# Fitting a nanobody to an acidic helical face

A protein surface lined with carboxylates and amides is well served by water, and a binder must make up for the water it displaces. This site on a DUF4363 family protein from Bacillaceae poses that problem: its helices display mostly acidic and polar side chains, with a few hydrophobic ones among them.

The target sequence: MAKRSLFFVLMILLSGCTTKIGEDVFITQVDELELALDQQDWNQITHYAEELKTVYQDEKWKIQLIGDEGEYEGLLESINKLIAATKEKDIKNVRMELASTKTLIEDIYSL

The starting nanobody: EVQLVESGGGVVQPGGSLRLSCAASGFTISTYNMYWYRQAAGIERELIASINTDGGTNYVDSVKGRFTISRDNSENTMYLQMNSLRAEDTGLYYCTARLPLEFRVSGAQLLYWGQGTLVTVSS

In silico complex, binder last:
Amino acid sequence: MAKRSLFFVLMILLSGCTTKIGEDVFITQVDELELALDQQDWNQITHYAEELKTVYQDEKWKIQLIGDEGEYEGLLESINKLIAATKEKDIKNVRMELASTKTLIEDIYSL
Amino acid sequence: EVQLVESGGGVVQPGGSLRLSCAASGFTISTYNMYWYRQAAGIERELIASINTDGGTNYVDSVKGRFTISRDNSENTMYLQMNSLRAEDTGLYYCTARLPLEFRVSGAQLLYWGQGTLVTVSS
Repeated sequence: MAKRSLFFVLMILLSGCTTKIGEDVFITQVDELELALDQQDWNQITHYAEELKTVYQDEKWKIQLIGDEGEYEGLLESINKLIAATKEKDIKNVRMELASTKTLIEDIYSL
Repeated sequence: EVQLVESGGGVVQPGGSLRLSCAASGFTISTYNMYWYRQAAGIERELIASINTDGGTNYVDSVKGRFTISRDNSENTMYLQMNSLRAEDTGLYYCTARLPLEFRVSGAQLLYWGQGTLVTVSS
């Protein structure tokens, strides 16, 4: 009991530190994208949306440890829809998908 | 040791000016996009200004024309010149550095935060 329980407790504690850093990496990218939307620089908007997908790929292994399969698959789907909306220069749809993306990030990292 | 350190906060009257500095140690800012966030009491932090690696800048509407972000890679420091300060500018100001995709290398940290410098605008 003690050794296996101690190992799980240690893994959870390490996850906690990684989780905060991972969430901040996503949220600061969302903030940057929101600021770019106000400027309506579509090259920059598309670039930042694509960077958000790269952040997802970098953080995927951590998300799989802490998240529900539906949550992290839903996040990837929302990011892909966001990127598609930026390529269509559909600012209303970009704002809507970005809000959905932000909610999913917050849900995944809410332990 | 690796860190971002803000300085230059203080108490100033409405209409006054302050210049904030964000000095990096343990890494070079030249390949990082740099940002200023502000957090008023009881409110979520907000991104207010950004400067990317090629010098391009963005601002939220509430600070446009009053605040100027700049960087000096040779001094490894970013700045925020704040003019025409208002009471609503009161808050804790943080700097942040984010590594863009094109500069990612193994072992480089993606995101740095400073601890903040307090700006109080009151008579």

All structures and binding changes here are computed by a model that evaluates predicted interfaces; none is measured. Each step makes one edit to the running best and is compared with it. Residues are numbered sequentially along each chain, without an antibody numbering scheme.

## 1. Tyr59Met

What happens when a flexible methionine replaces this CDR2 tyrosine?

Prediction: Tyr59Met ranks about the same and is not kept. The tyrosine's backbone hydrogen-bonds to target Gln39, whereas methionine only grazes target Leu35 and Gln39. Neither the ring nor that bond seems to contribute much.

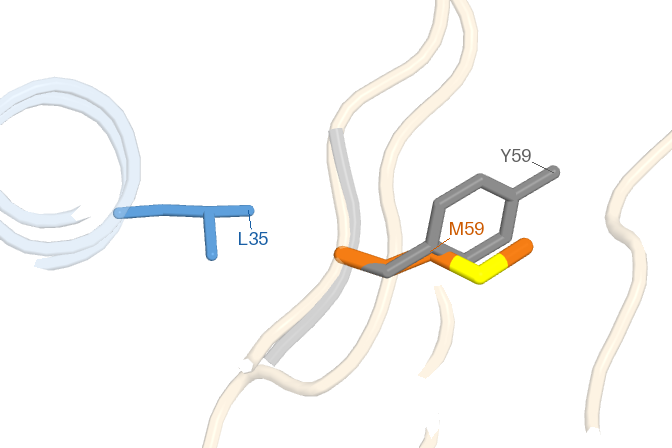
Tyr59Met near target Leu35, with the old side chain gray, the new one orange and target residues blue. Dashes in these pictures mark polar contacts in a single prediction; only those that persist from model to model count as bonds in the text.

## 2. Arg98Leu

How does leucine compare with arginine at this CDR3 position?

Prediction: Arg98Leu lowers predicted affinity, so arginine stays. It lies against target Val25 and Gln29 and hydrogen-bonds to Thr28, Gln29 and the Val25 backbone. The variant cannot be placed reliably, but a leucine side chain could donate none of those bonds, a likely cause of the loss.

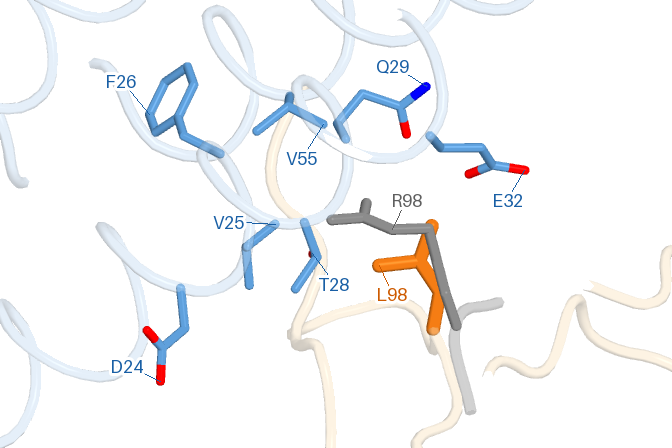
Arg98Leu laid onto the earlier pose, near target Val25, Thr28 and Gln29.

## 3. Asn58Asp

What follows from turning this CDR2 amide into a carboxylate?

Prediction: Asn58Asp ranks far worse and is dropped. Asparagine rests on target Leu35 and Gln39 and hydrogen-bonds to Gln44, while the variant has no dependable pose. The two side chains are similar in shape, which suggests that burying a negative charge against this acidic target is costly.

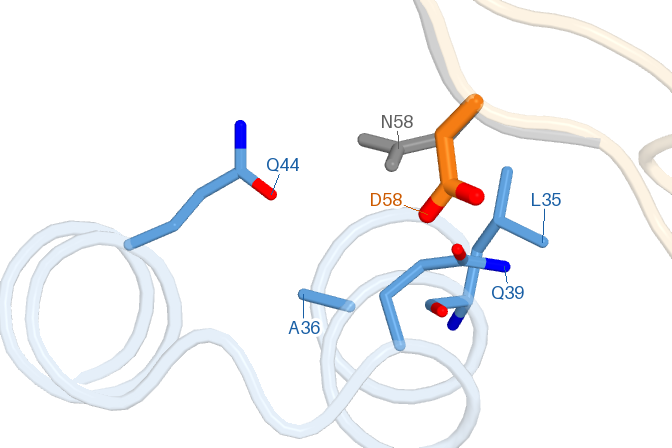
Asn58Asp overlaid on the earlier pose, beside target Leu35, Gln39 and Gln44.

## 4. Arg98Lys

What if position 98 carries its positive charge on a lysine?

Prediction: Arg98Lys weakens predicted binding and is set aside. No trustworthy pose shows what becomes of arginine's bonds to target Val25, Thr28 and Gln29. With leucine and lysine both ranking worse, charge alone appears insufficient; arginine's reach and its flat, donor-rich guanidinium probably matter.

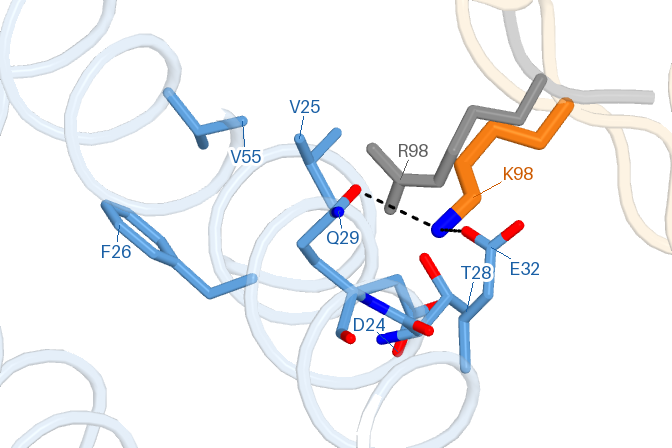
Arg98Lys with target Val25, Thr28, Gln29 and Glu32.

## 5. Ser50Leu

How does the interface respond to a larger, nonpolar residue at CDR2 position 50?

Prediction: Ser50Leu leaves predicted affinity about level, and serine remains. Serine skims target Leu35, and leucine makes only glancing contact with it and Glu32. Elsewhere, binder Tyr37 gains packing on target Thr28, while binder Tyr59 loses its backbone bond to target Gln39 and binder Arg98 its bond to the target's Val25 backbone. These shifts may roughly cancel.

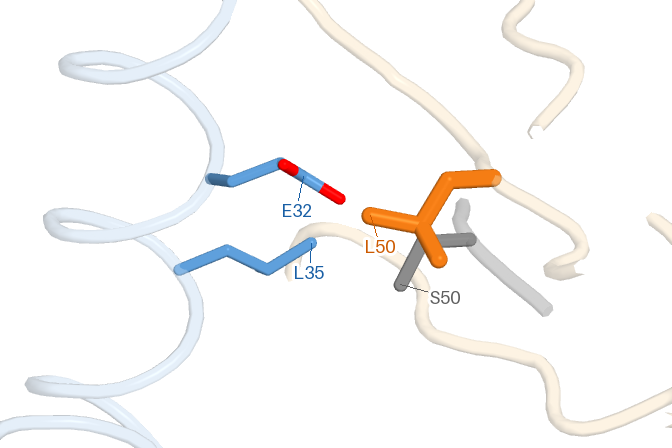
Ser50Leu beside target Glu32 and Leu35.

## 6. Leu101Lys

What does a positive charge do at this CDR3 position?

Prediction: Leu101Lys is predicted to impair binding severely and is discarded. Leucine sits against target Glu51 and Thr54, with its backbone hydrogen-bonded to Glu51. Lysine might seem a natural partner for that acid, but the variant's placement is unresolved. The spot plausibly needs compact nonpolar packing more than charge.

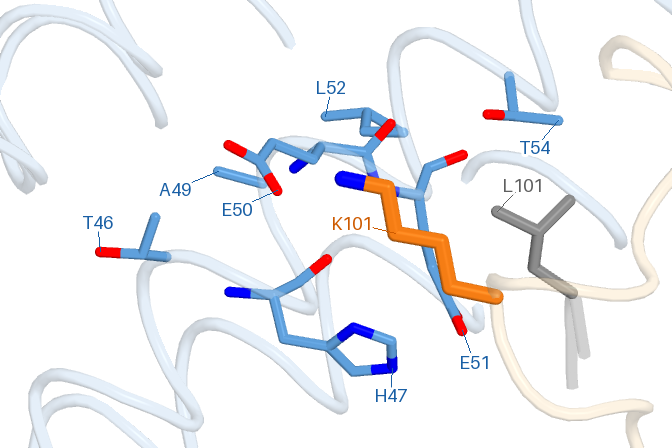
Leu101Lys laid onto the earlier pose, near target His47, Glu51 and Thr54.

## 7. Asn58His

How does an imidazole ring fare at position 58?

Prediction: With Asn58His, predicted binding is much weaker, and the running best is unchanged. The model offers no reliable arrangement to replace asparagine's contacts with target Leu35, Gln39 and Gln44. A rigid polar ring may fit poorly there.

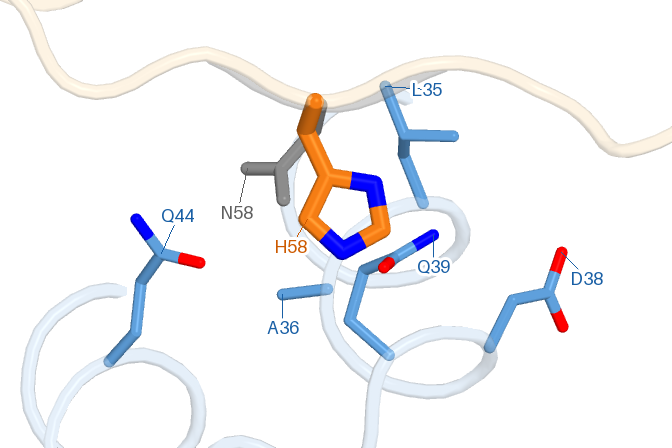
Asn58His overlaid on the earlier pose, with target Leu35, Ala36, Gln39 and Gln44.

## 8. Asn58Leu

And what about leucine at the same position?

Prediction: Asn58Leu ranks better and becomes the running best. It gives up the hydrogen bond to target Gln44 and the packing on Gln39, and settles against target Leu35 and Ala36. Leucine branches like asparagine but is nonpolar. Together with the aspartate and histidine results, this suggests a small hydrophobic patch that is best covered by hydrocarbon.

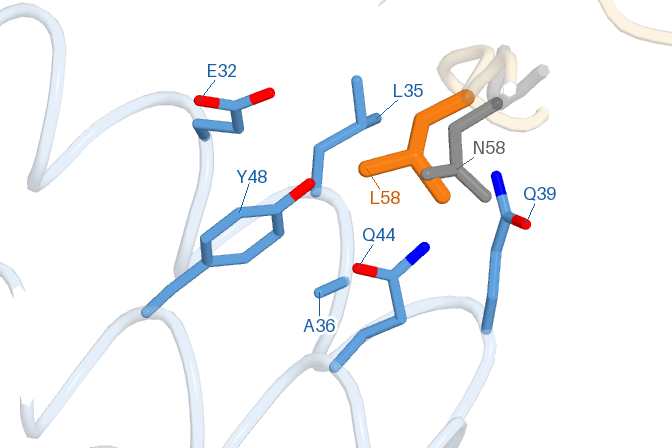
Asn58Leu among target Leu35, Ala36, Gln39 and Gln44.

## 9. Tyr35Leu

What comes of exchanging this CDR1 tyrosine for leucine?

Prediction: Tyr35Leu gives much higher predicted affinity and is carried forward. Both residues lean on target Glu32, but only tyrosine hydrogen-bonds to it. With the ring gone, binder Ser50 contacts and hydrogen-bonds to that glutamate, and binder Asn33 bonds to target Tyr48, although binder Arg98 loses its bond to target Thr28. The smaller side chain may let its polar neighbours reach the target.

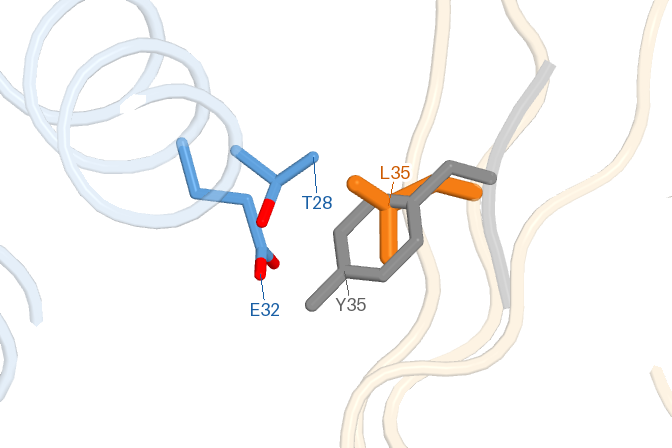
Tyr35Leu beside target Thr28 and Glu32.

## 10. Asn52Ile

How does a nonpolar replacement play out at another CDR2 asparagine?

Prediction: Asn52Ile is predicted to destabilize the complex and is not kept. Both residues only brush target Gln44 and Tyr48, and isoleucine also skims Glu32. Binder Leu58 and Leu101 gain packing on target Gln39 and Glu51, respectively, but binder Asn33 loses its bond to target Tyr48, and binder Ser50 its hold on target Glu32. The polar losses seem to outweigh the added packing.

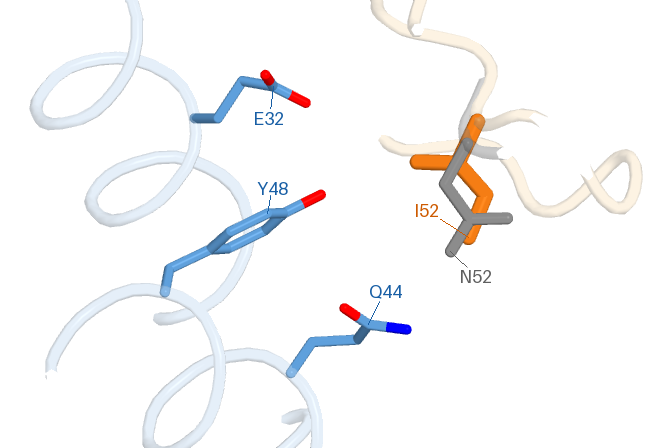
Asn52Ile near target Glu32, Gln44 and Tyr48.

## 11. Leu111Tyr

What does an aromatic ring do near the end of CDR3?

Prediction: Leu111Tyr ranks worse, so leucine stays. Leucine spans target Asp24, Val25 and Thr28, whereas tyrosine retains only Asp24. Binder Ser50 also lets go of target Glu32, and binder Leu101 trades target Val55 for Glu51. The ring probably fits less closely and shifts the wider interface.

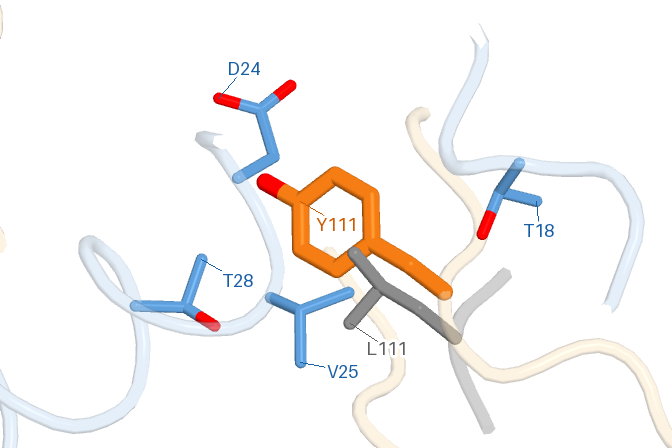
Leu111Tyr with target Asp24, Val25 and Thr28.

## 12. Tyr59Arg

What if position 59 becomes positively charged?

Prediction: Tyr59Arg makes little difference to predicted binding, and tyrosine is retained. In the running best it lightly touches target Leu35 and Gln39, while arginine forms a backbone hydrogen bond to Gln39. As with methionine, side-chain identity seems unimportant here.

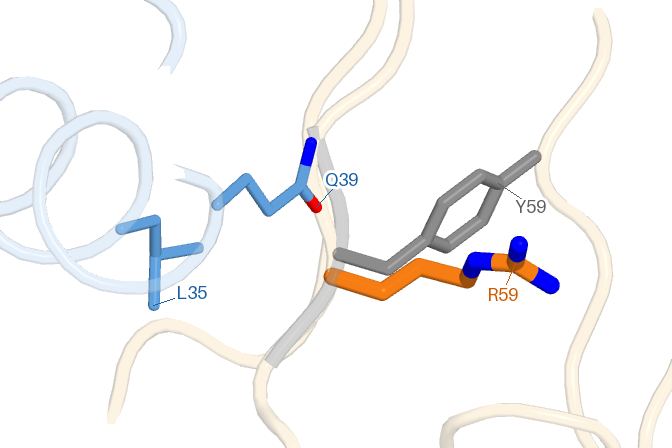
Tyr59Arg near target Leu35 and Gln39.

## 13. Leu101Val

How does a shorter branched side chain compare at position 101?

Prediction: Leu101Val is predicted to improve binding and joins the running best. The backbone bond to target Glu51 persists, and packing moves from target Thr54 and Val55 to Glu51 and Thr54. Valine preserves the nonpolar character that lysine gave up, and its compact, beta-branched shape may seat the loop better, though the contacts alone do not establish why.

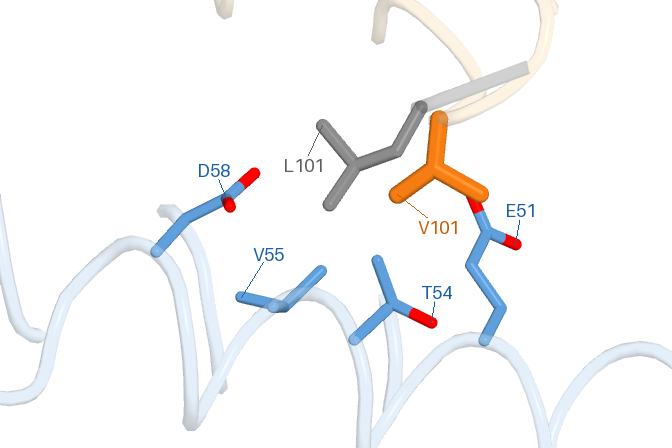
Leu101Val among target Glu51, Thr54 and Val55.

## 14. Glu102Asn

What is the effect of removing a negative charge from CDR3?

Prediction: Glu102Asn ranks about level and is not adopted. Glutamate lies near the like-charged target Glu51, while asparagine makes no lasting target contact. Binder Arg98 gains contacts with target Val25 and Thr28 but loses a salt bridge to Glu51. Target Glu32 gains packing from binder Leu58 but loses a bond from binder Asn33. Any relief from repulsion may be offset in these exchanges.

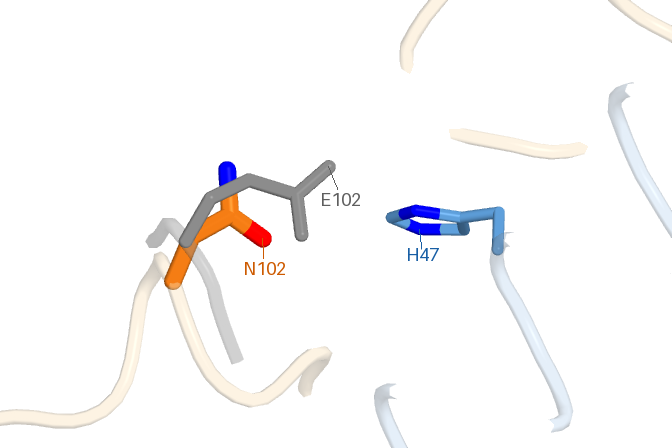
Glu102Asn with target His47.

## 15. Leu35Val

What happens when the binder's Leu35 is shortened to valine?

Prediction: Predicted affinity is lower with Leu35Val, so leucine remains. Either residue contacts target Glu32, but binder Ser50 loses its packing there and binder Glu44 approaches the like-charged target Glu106, even as binder Leu58 gains contact with target Gln39. Valine may underfill a space that tyrosine crowds.

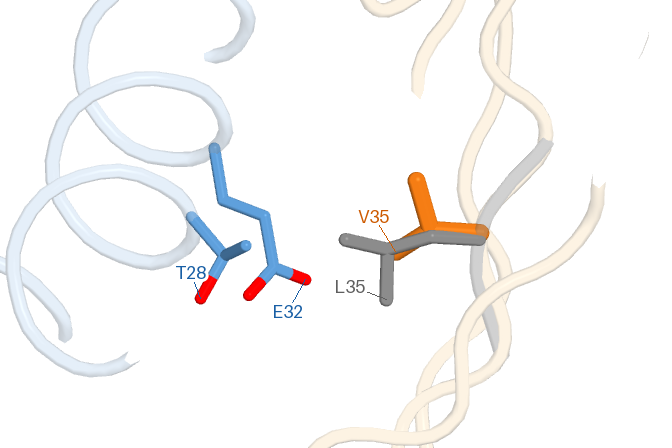
Leu35Val beside target Thr28 and Glu32.

## 16. Arg104Asn

How does a neutral amide compare with this CDR3 arginine?

Prediction: Arg104Asn leaves predicted binding essentially unchanged, and arginine stays. Its salt bridge with target Asp58 gives way to a faint contact. The ion pair may earn little more than it costs to draw both charges away from water.

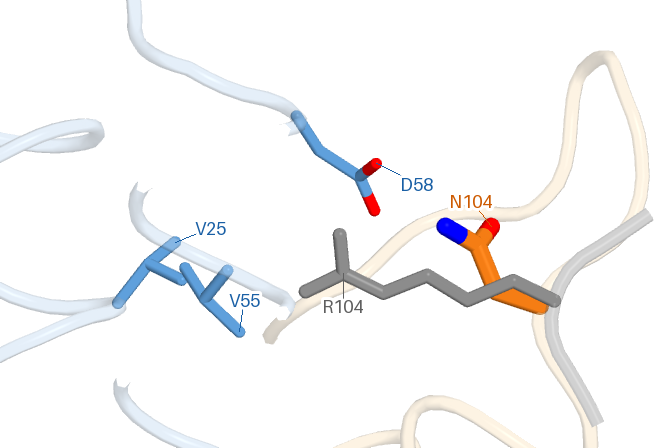
Arg104Asn with target Val55 and Asp58.

## 17. Leu58Asn

What does the starting asparagine do at position 58 in the present background?

Prediction: Leu58Asn is predicted to destabilize the complex greatly and is rejected. Leucine now covers target Leu35, Ala36 and Gln44, and the variant cannot be positioned with confidence. This supports a need for nonpolar contact here. The gap is larger than in step 8, for reasons the contacts do not reveal.

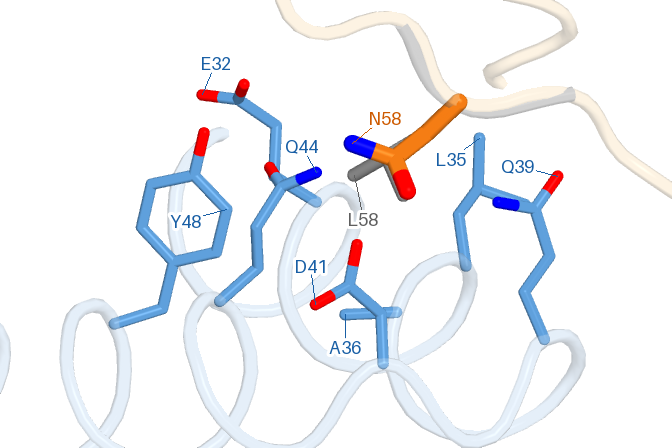
Leu58Asn laid onto the earlier pose, near target Leu35, Ala36 and Gln44.

## 18. Leu35Asp

How does a carboxylate fare at binder position 35?

Prediction: Leu35Asp ranks far worse and is not kept. Leucine rests against target Glu32, while the variant's pose is uncertain. Aspartate would probably press one negative charge against another, so this position appears sensitive to chemistry as well as size.

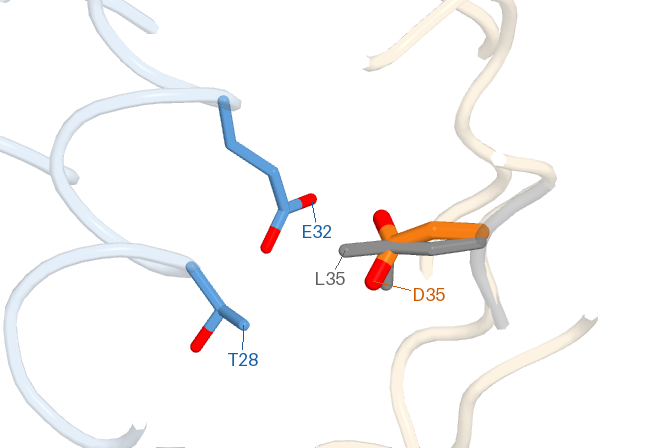
Leu35Asp overlaid on the earlier pose, beside target Thr28 and Glu32.

## The resulting design and what the target wants

The best design of the series is Tyr35Leu/Asn58Leu/Leu101Val. It ranks far better than the start, and its interface is predicted with confidence.

Its sequence: EVQLVESGGGVVQPGGSLRLSCAASGFTISTYNMLWYRQAAGIERELIASINTDGGTLYVDSVKGRFTISRDNSENTMYLQMNSLRAEDTGLYYCTARLPVEFRVSGAQLLYWGQGTLVTVSS

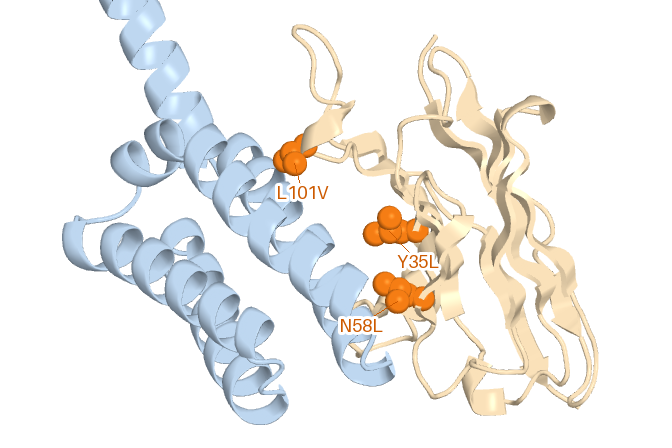
The whole final complex, with the target pale blue, the binder pale orange and side chains that differ from the start as orange spheres.

Although the site is acidic, the predictions favor well-sized aliphatic side chains at several binder positions. They prefer leucine at 35 against target Glu32, leucine at 58 over target Leu35 and Ala36, valine at 101 against target Glu51 and Thr54, and leucine at 111 across target Asp24, Val25 and Thr28.

Among polar residues, they favor arginine at 98, which in the final model forms salt bridges with target Glu32 and Glu51. Binder Asn33 and Ser50 also hydrogen-bond to target Glu32, an arrangement that binder Asn52 may help preserve. The framework adds contacts that no step tests directly: binder Tyr37 bonds to target Asp31, binder Arg45 pairs with target Asp24, and binder Leu47, Val60 and Trp113 supply packing. Binder positions 59, 102 and 104 tolerate the replacements tried.

The predictions argue against aspartate at binder positions 35 and 58, other polar residues at 58, lysine at 101, isoleucine at 52, and leucine or lysine at 98. They also favor a close match in size, avoiding bulky tyrosine at 35 and 111 and the shorter valine at 35.